# Mutations in a minibinder against a Helicobacter DUF1104 protein

Target, a DUF1104 domain-containing protein from an unclassified Helicobacter (possibly one domain of it): MKKYFVCLFLLFATVCVADNWRDLNELHKDLKNVGLDDVQEKAVKKLFKQYHHQLKDWWKANGQTDALIMRFFSQEGFNIEEIKNKLNNIHHKKIKLDLDFLQELHSILNEEQRCKISKEFGEDD

Starting binder, 66 residues: SELLDELLEKHVDNYGPSPEEAKEIAEWVQRNVVEKIPPSESLETSRMKIIFGLTDKYLEIEDAND

A model of the two together, with the target as the first chain:
Amino acid sequence: MKKYFVCLFLLFATVCVADNWRDLNELHKDLKNVGLDDVQEKAVKKLFKQYHHQLKDWWKANGQTDALIMRFFSQEGFNIEEIKNKLNNIHHKKIKLDLDFLQELHSILNEEQRCKISKEFGEDD
Amino acid sequence: SELLDELLEKHVDNYGPSPEEAKEIAEWVQRNVVEKIPPSESLETSRMKIIFGLTDKYLEIEDAND
Repeated sequence: MKKYFVCLFLLFATVCVADNWRDLNELHKDLKNVGLDDVQEKAVKKLFKQYHHQLKDWWKANGQTDALIMRFFSQEGFNIEEIKNKLNNIHHKKIKLDLDFLQELHSILNEEQRCKISKEFGEDD
Repeated sequence: SELLDELLEKHVDNYGPSPEEAKEIAEWVQRNVVEKIPPSESLETSRMKIIFGLTDKYLEIEDAND
């Protein structure tokens, strides 16, 4: 029974790239519970607003990349290397925007708060 | 819509708008996002448009309260 759930979970995780960005947005709920002071609360609010705008921009660029790849697929000169480069570029941008978010959040929180977030976020998996 | 209802519930749980704010957000997203989604639109794109719309409106309300 658990072996089948693990296989299905891995398959869904591979297909559902958009669900990863929602996991970071769901930290907003958990951050309410770690005892932010007024300065931290303002910084976290600004960080989530910035991340939201960056994610919207990325999602738009990702959709444009998908459309371009499908145009290449329809052509006889199916250039796999150029498609690989475009996919690498868009995925690297998502990794960077997520890591920049986590790095900034790490700098805003103290060690005790980071431990609380790590525990809460990991348990929601 | 059923999709908006599902995504609004998740939005409220995550961001915690007041009941009055949640109603304002839902009504705005229904008129300005949901009703503008083409019937042929994929479920994935419809979800993302609604999620971004919910968050856009929430942030607008938060900025107005500051």

The site lay on the target's helices and was rich in lysines, histidines and tryptophans. The binder's first helix used D13, N14 and Y15 to meet the target's stretch from N25 to K32. Its third helix set nonpolar side chains against target W21, H52, L55 and W59, and acidic ones against target K45, K49 and K56.

Structures and outcomes were computed, not measured, with each effect inferred from a model's assessment of the interface. Every mutant was made from, and compared with, the best design so far, called the working design.

## D13S+T45A+F52N+Y58W

This mutant came out far behind the starting design in the prediction. The model could not place it reliably, so only the old contacts offered clues. Binder D13 had formed a salt bridge with target K29, T45 had rested on target W59, and F52 had packed against target L55, K56 and W59. Serine lacks the charge and asparagine the broad nonpolar face, but no single mutation could be blamed.

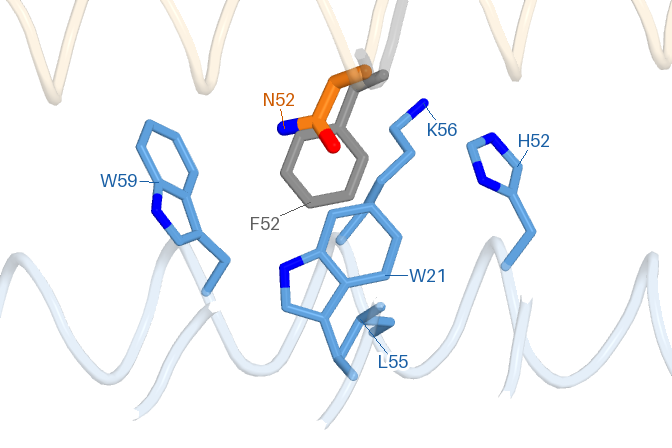
F52N with the mutant laid onto the earlier pose, showing the old side chain in gray, the new one in orange, and target W21, H52, L55, K56 and W59 in blue. The close-ups each come from a single predicted structure, whose polar contacts are dashed; the text counts only contacts that most of the models share.

## Y15F+K49R+F52M+L59I

The predicted effect was strongly negative, and no dependable binding mode emerged. Binder Y15 had hydrogen-bonded to target N25, and phenylalanine lacks its hydroxyl. F52M swapped a flat ring for a flexible chain, while L59I reshaped a side chain lying on target K49 and H52. Any of these could have contributed. The binder's own K49 had made no lasting contact.

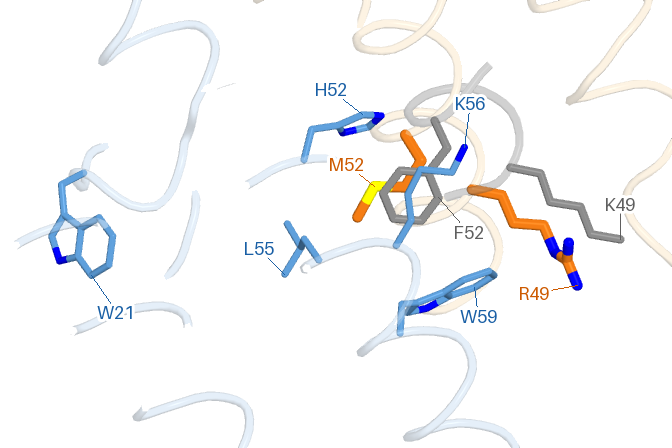
F52M and K49R, with target W21, H52, L55, K56 and W59.

## N14D+S40D+M48Q+T55R

These four mutations fell far behind in the prediction, leaving the binder's placement uncertain. Binder N14 had packed against target E26, so an aspartate there may have been repelled. M48Q and T55R put more polar side chains where the binder had touched target W21, W59 and H52. S40 lay in a binder loop away from any steady contact.

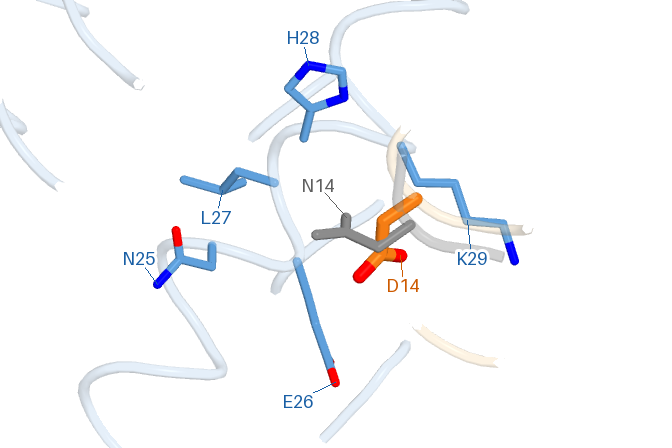
N14D, with the mutant laid onto the earlier pose beside target N25, E26, H28 and K29.

## F52L+D63Y

The pair had a large negative predicted effect and gave no trustworthy complex. Leucine kept binder position 52 nonpolar, but offered less surface than phenylalanine to target L55, K56 and W59. Tyrosine at 63 gave up the charge that had paired with target K49. Either change, or both, may have mattered.

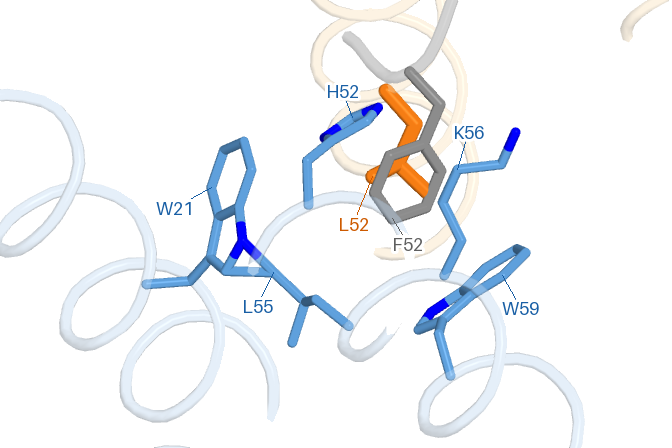
F52L, with target W21, H52, L55, K56 and W59.

## D13N+N14Y+R47L+Y58N

In the prediction this mutant finished far behind, without a convincing pose. D13N neutralized the partner of target K29. N14Y put a bulky ring where the binder's backbone had hydrogen-bonded to target H28 and K29, possibly crowding a close approach. Binder R47 and Y58 had offered little or no contact.

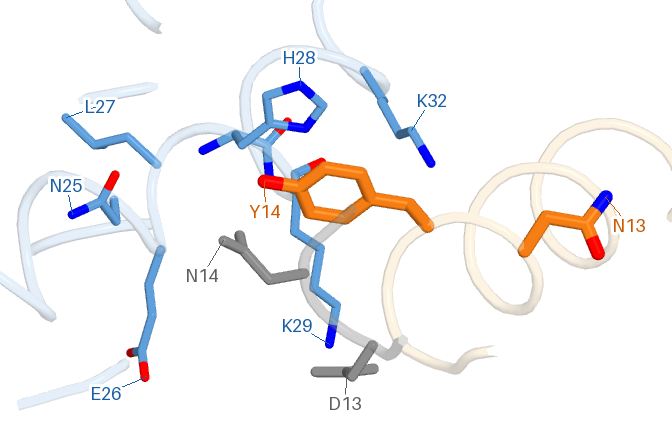
N14Y and D13N, with the mutant laid onto the earlier pose near target N25, E26, H28, K29 and K32.

## M48Q+T55R

The predicted effect was sharply negative, although there was a pose to inspect. Binder Q48 still lay on target W59 but lost the methionine's contact with W21. R55 kept touching target H52 and reached across to hydrogen-bond with N25. Meanwhile, binder D13 lost its packing and salt bridge with target K29, and N14 came off E26. Those first-helix losses may have outweighed the arginine's new bond.

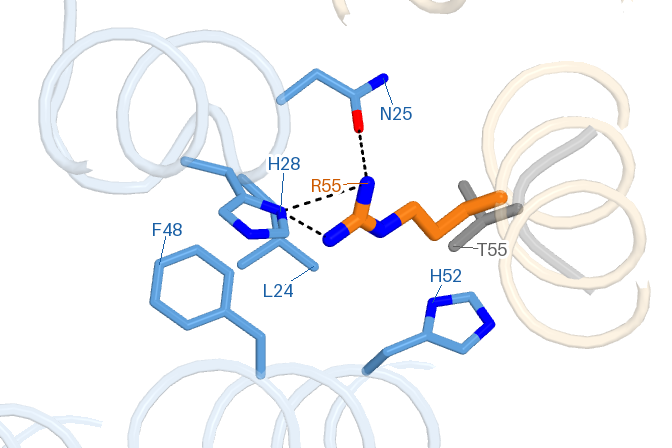
T55R, with target L24, N25, H28, F48 and H52.

## D13Q+R47H+I51E+F52M

This set came out far behind in the prediction and could not be positioned with confidence. I51E placed a charge where the binder had packed on target W21, a likely poor match for a tryptophan face. The mutant also lacked the acid that paired with target K29 and the ring that covered L55 and W59, so several explanations remained open.

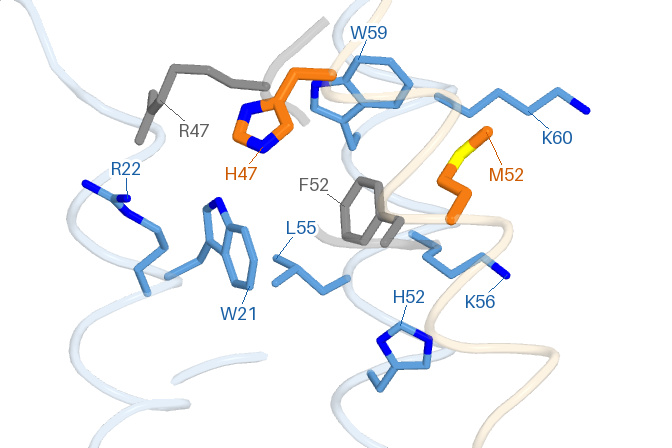
R47H and F52M, with the mutant laid onto the earlier pose by target W21, R22, H52, L55, K56 and W59.

## N14Q+L59Y

A large negative effect was predicted for this pair. Binder Y59 packed on target K49 and H52 just as leucine had. The longer Q14 lay against target N25 and H28 and kept the backbone hydrogen bond to H28, but lost the packing on E26 and the backbone bond with K29. That rearrangement may have hurt, though it hardly explained the size of the drop.

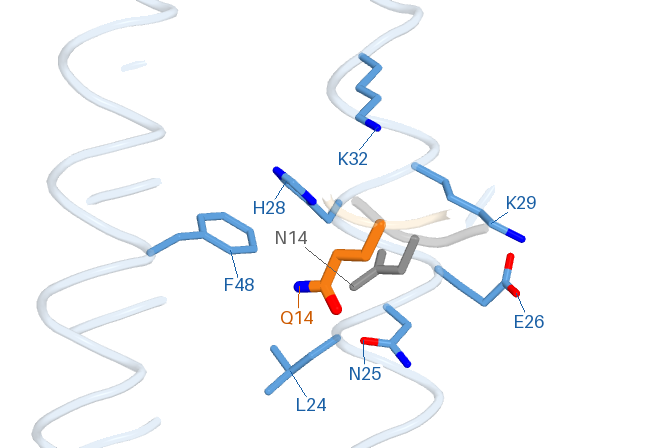
N14Q, with target N25, E26, H28, K29 and K32.

## K10Y+I51T

The mutant came out behind in the prediction. Binder K10 had sat near the like-charged target R22, and tyrosine replaced that pairing with packing on W21 and R22. T51 still touched target W21, and Y15 gained packing on N25. However, binder D13 separated from target K29, and N14 lost its backbone bond to H28. The local gains apparently did not cover these losses.

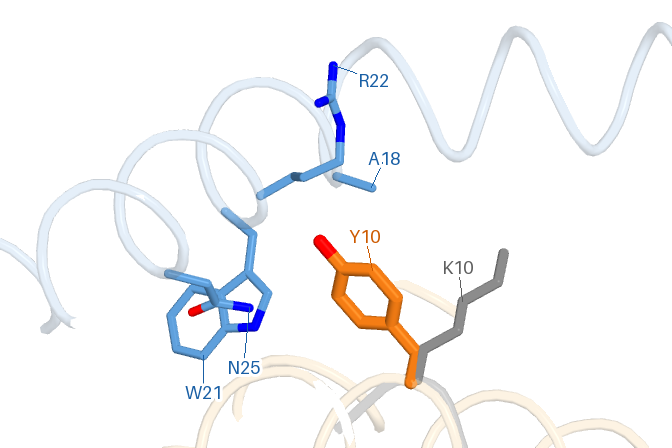
K10Y, with the old binder laid onto the new pose beside target A18, W21, R22 and N25.

## E62F+D63K

Here the predicted effect was heavily negative, and the model settled on no reliable arrangement. Binder E62 had only grazed target K45, whereas D63 had formed a salt bridge with target K49. Removing both acids and adding a lysine probably set positive charge against an already positive patch.

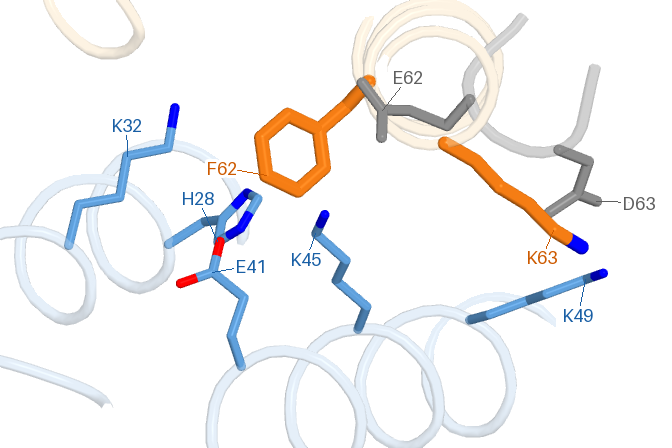
E62F and D63K, with target H28, K32, E41, K45 and K49.

## K49I+F52L+T55N+L59W

This combination trailed far behind in the prediction, with its pose unresolved. Binder F52, T55 and L59 had formed a strip along the third helix, covering target K49, H52, L55, K56 and W59. Changing their size and shape together may have spoiled the fit, but their separate effects were unknown.

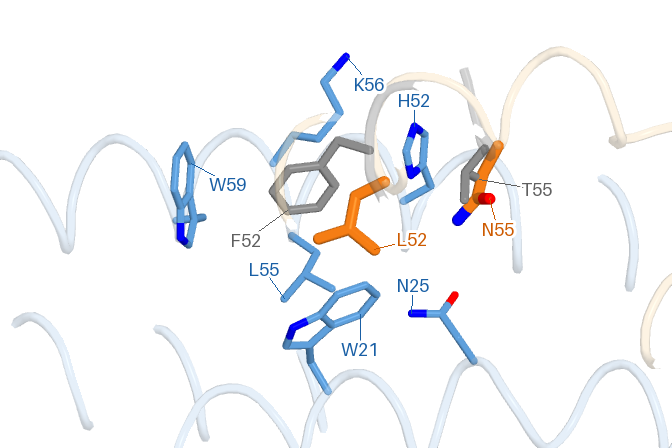
F52L and T55N, with the mutant laid onto the earlier pose against target W21, N25, H52, L55, K56 and W59.

## M48Q+L59Y

This pair came out ahead in the prediction and became the working design. Binder Q48 kept contact with target W59 but not W21, and Y59 took over leucine's packing on target K49 and H52. The pose shifted, and binder N14 no longer packed on target E26.

A tyrosine ring can lie well against a histidine and a lysine's hydrocarbon stem, which may have suited the shifted pose. Still, the contacts showed no obvious gain. Both mutations had appeared in mutants that fared much worse, so their value seemed to depend on their companions.

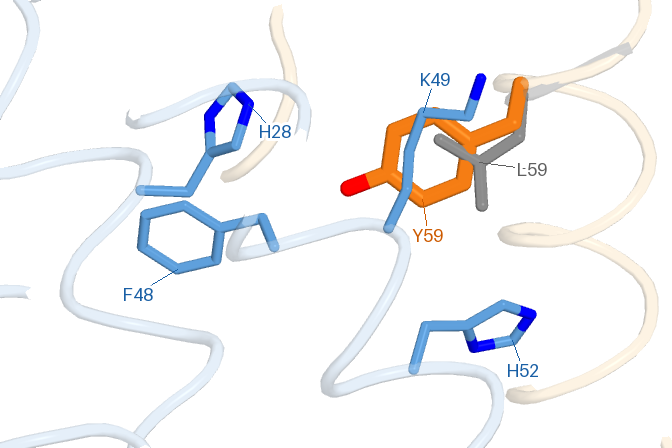
L59Y, with target H28, F48, K49 and H52.

## E9S+T55R

The predicted effect was positive, and both mutations joined M48Q+L59Y in the working design. Binder position 9 made no steady contact before or after. Threonine at 55 had packed only on target H52, while arginine also lay against N25 and formed a salt bridge with D23.

That longer, charged reach was a plausible source of the gain, though E9S was not tested separately. The earlier M48Q+T55R mutant had lacked this bridge, suggesting that the arginine needed the right surroundings.

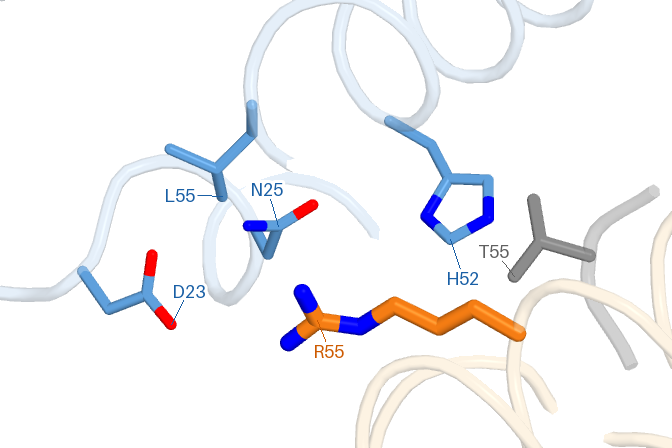
T55R, with target D23, N25, H52 and L55.

## N14E+R47L+K49R+Y59H

The prediction put this mutant far behind the working design and gave it no credible pose. Binder N14 had been hydrogen-bonding to the backbone of target N25 and K29. Glutamate cannot donate such bonds and would bring negative charge near target E26. Y59H also shrank the ring lying on target K49 and H52, while binder positions 47 and 49 had made little or no contact.

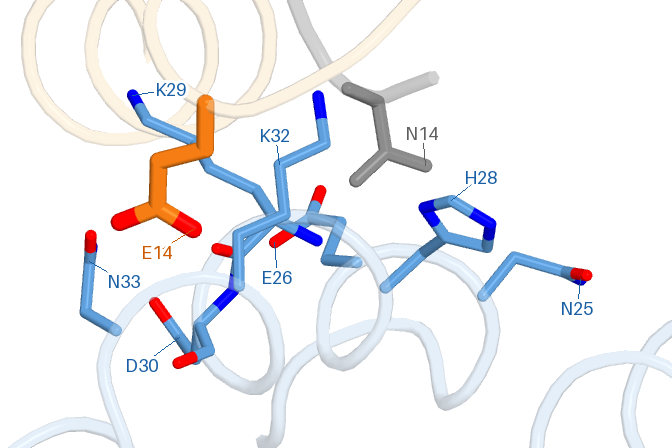
N14E, with the mutant laid onto the earlier pose near target N25, E26, H28, K29 and K32.

## N14Q+L43E

The predicted effect was about neutral, and neither mutation was kept. Binder Q14 preserved the main-chain hydrogen bonds to target H28 and K32, but lost asparagine's bonds to the backbone of N25 and K29. Binder position 43 stayed clear of the target. Those side-chain bonds therefore seemed dispensable in this setting.

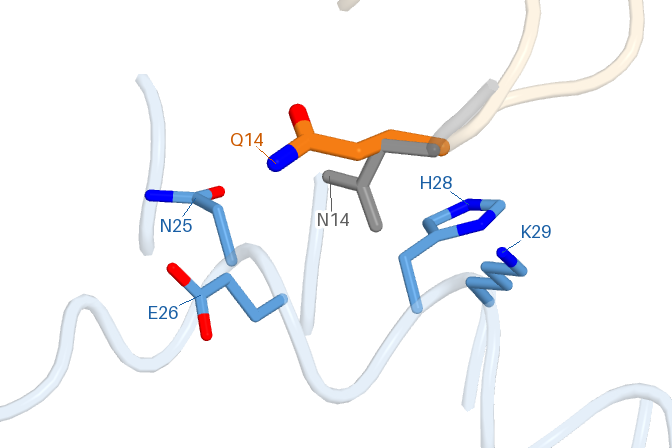
N14Q, with target N25, E26, H28 and K29.

## E6K+N14D+P39E+R55W

This mutant landed far behind in the prediction. Binder D14 lost the asparagine's hydrogen bonds and sat near the like-charged target E26. W55 packed on target N25, H52 and L55 but could not keep the salt bridge to D23. Binder positions 6 and 39 stayed out of contact.

The pose shifted, letting binder K10 pair with target E26 and Y15 reach H52. At the same time, binder F52 and D56 lost their hold on target H52, and D56 stopped packing on K56. Poorer charge matching plausibly contributed to the result.

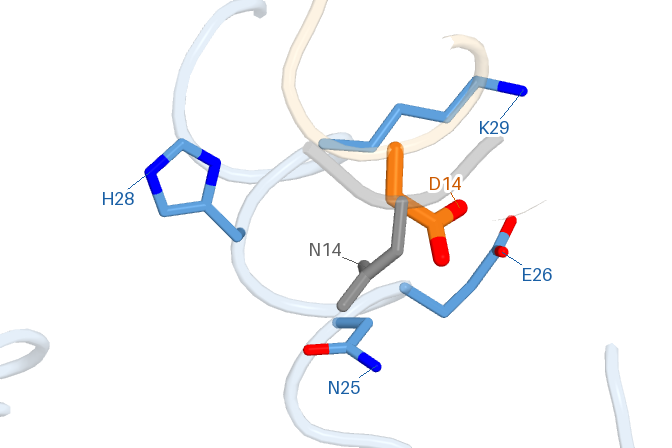
N14D, with target N25, E26, H28 and K29.

## H11F+N14Q

The predicted effect of these two mutations was negative. Binder F11, like the histidine before it, found no steady partner. Q14 only brushed target D23, E26, H28 and K29, without the asparagine's hydrogen bonds, and binder F52 lost its packing on target H52. The first helix appeared to sit more loosely.

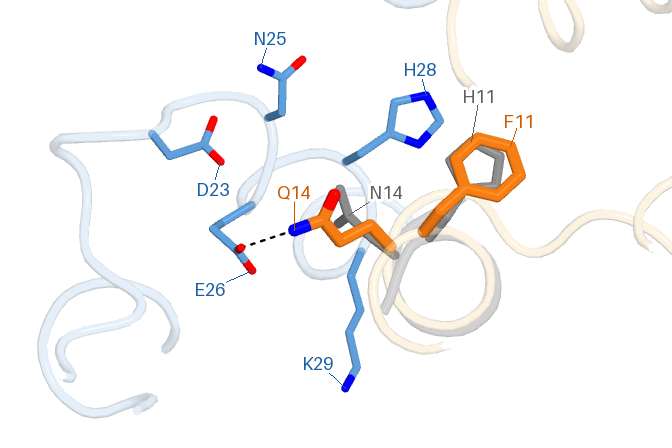
N14Q and H11F, with target D23, N25, E26, H28 and K29.

## H11F+N14Q+P17L+S18T

This mutant came out ahead in the prediction, and all four mutations entered the working design. Binder F11 now packed on target N25. Q14 lay against target N25 and K29, hydrogen-bonded to E26 and kept a backbone bond to K32. Binder Y15 also packed on N25, while R55 traded its packing there for a hydrogen bond and gained contact with target L24.

Only P17L+S18T distinguished this mutant from the previous one, so that loop pair made the difference without steadily touching the target. Replacing proline may have freed the backbone to seat the first helix better, although the two loop mutations were never separated.

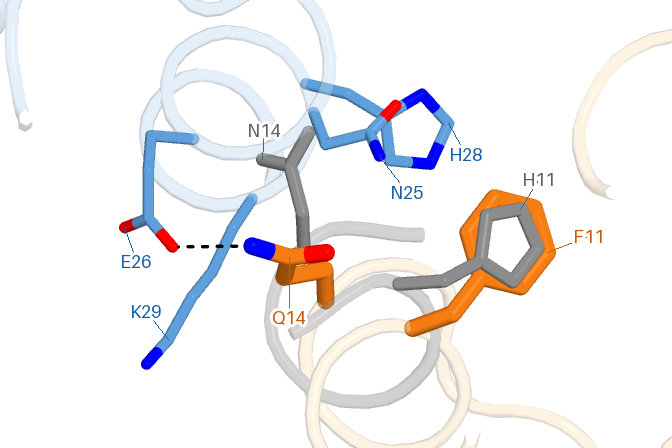
N14Q and H11F, with target N25, E26, H28 and K29.

## D13E+E44Y+Y59G+E62M

The predicted effect was strongly negative, so the working design stayed unchanged. Binder E13 retained the salt bridge to target K29, and Y44 merely grazed target W59. Y59G removed the packing on target K49 and H52, and glycine also tends to destabilize helices. E62M lost the salt bridge and most of the contact with target K45. These two third-helix changes were the likeliest causes.

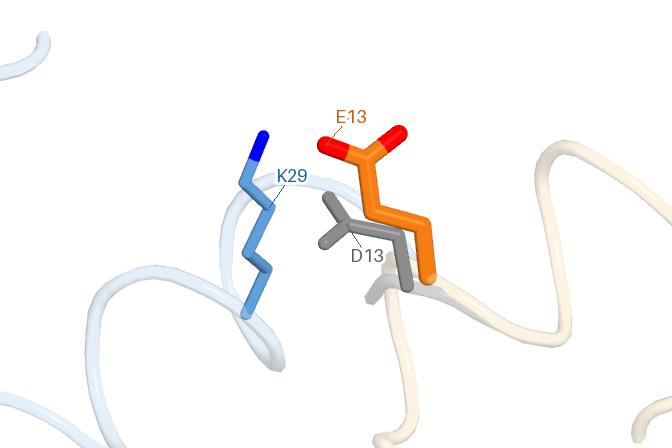
D13E, with target K29.

## The final design

The best design overall came from H11F+N14Q+P17L+S18T and carried E9S+H11F+N14Q+P17L+S18T+M48Q+T55R+L59Y relative to the start. It came out far ahead of the starting binder in the prediction, with a confidently modelled interface.

Final binder: SELLDELLSKFVDQYGLTPEEAKEIAEWVQRNVVEKIPPSESLETSRQKIIFGLRDKYYEIEDAND

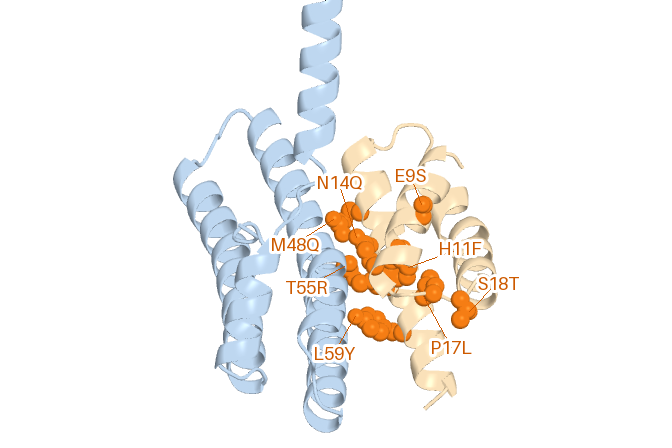
The whole final complex, with the target in pale blue, the binder in pale orange and the side chains that differ from the start as orange spheres.

## What the predictions favored against this target

On the binder's third helix, the predictions favored phenylalanine at 52, lying across target H52, L55, K56 and W59. Every mutant that replaced it lost a reliable pose, though each carried other mutations too. Beside it, the best combination had glutamine at 48 on target W59, arginine at 55 reaching L24, N25 and H52, and tyrosine at 59 over K49 and H52. Acids at binder positions 56, 62 and 63 paired with target K56, K45 and K49, respectively.

On the first helix, the favored arrangement had an acid at 13 for target K29, a neutral amide at 14 near E26, and the rings of F11 and Y15 against N25, with Y15 also hydrogen-bonding there. Glutamine at 14 and phenylalanine at 11 came out ahead only alongside the changed loop at 17 and 18.

The predictions argued against an acid at binder position 14, loss of the ring at 52, glycine at 59, and neutral or positive replacements for the acids facing the target's lysines. Since no mutation was tested alone, and several fared differently with different partners, the evidence favored these side chains as a combination.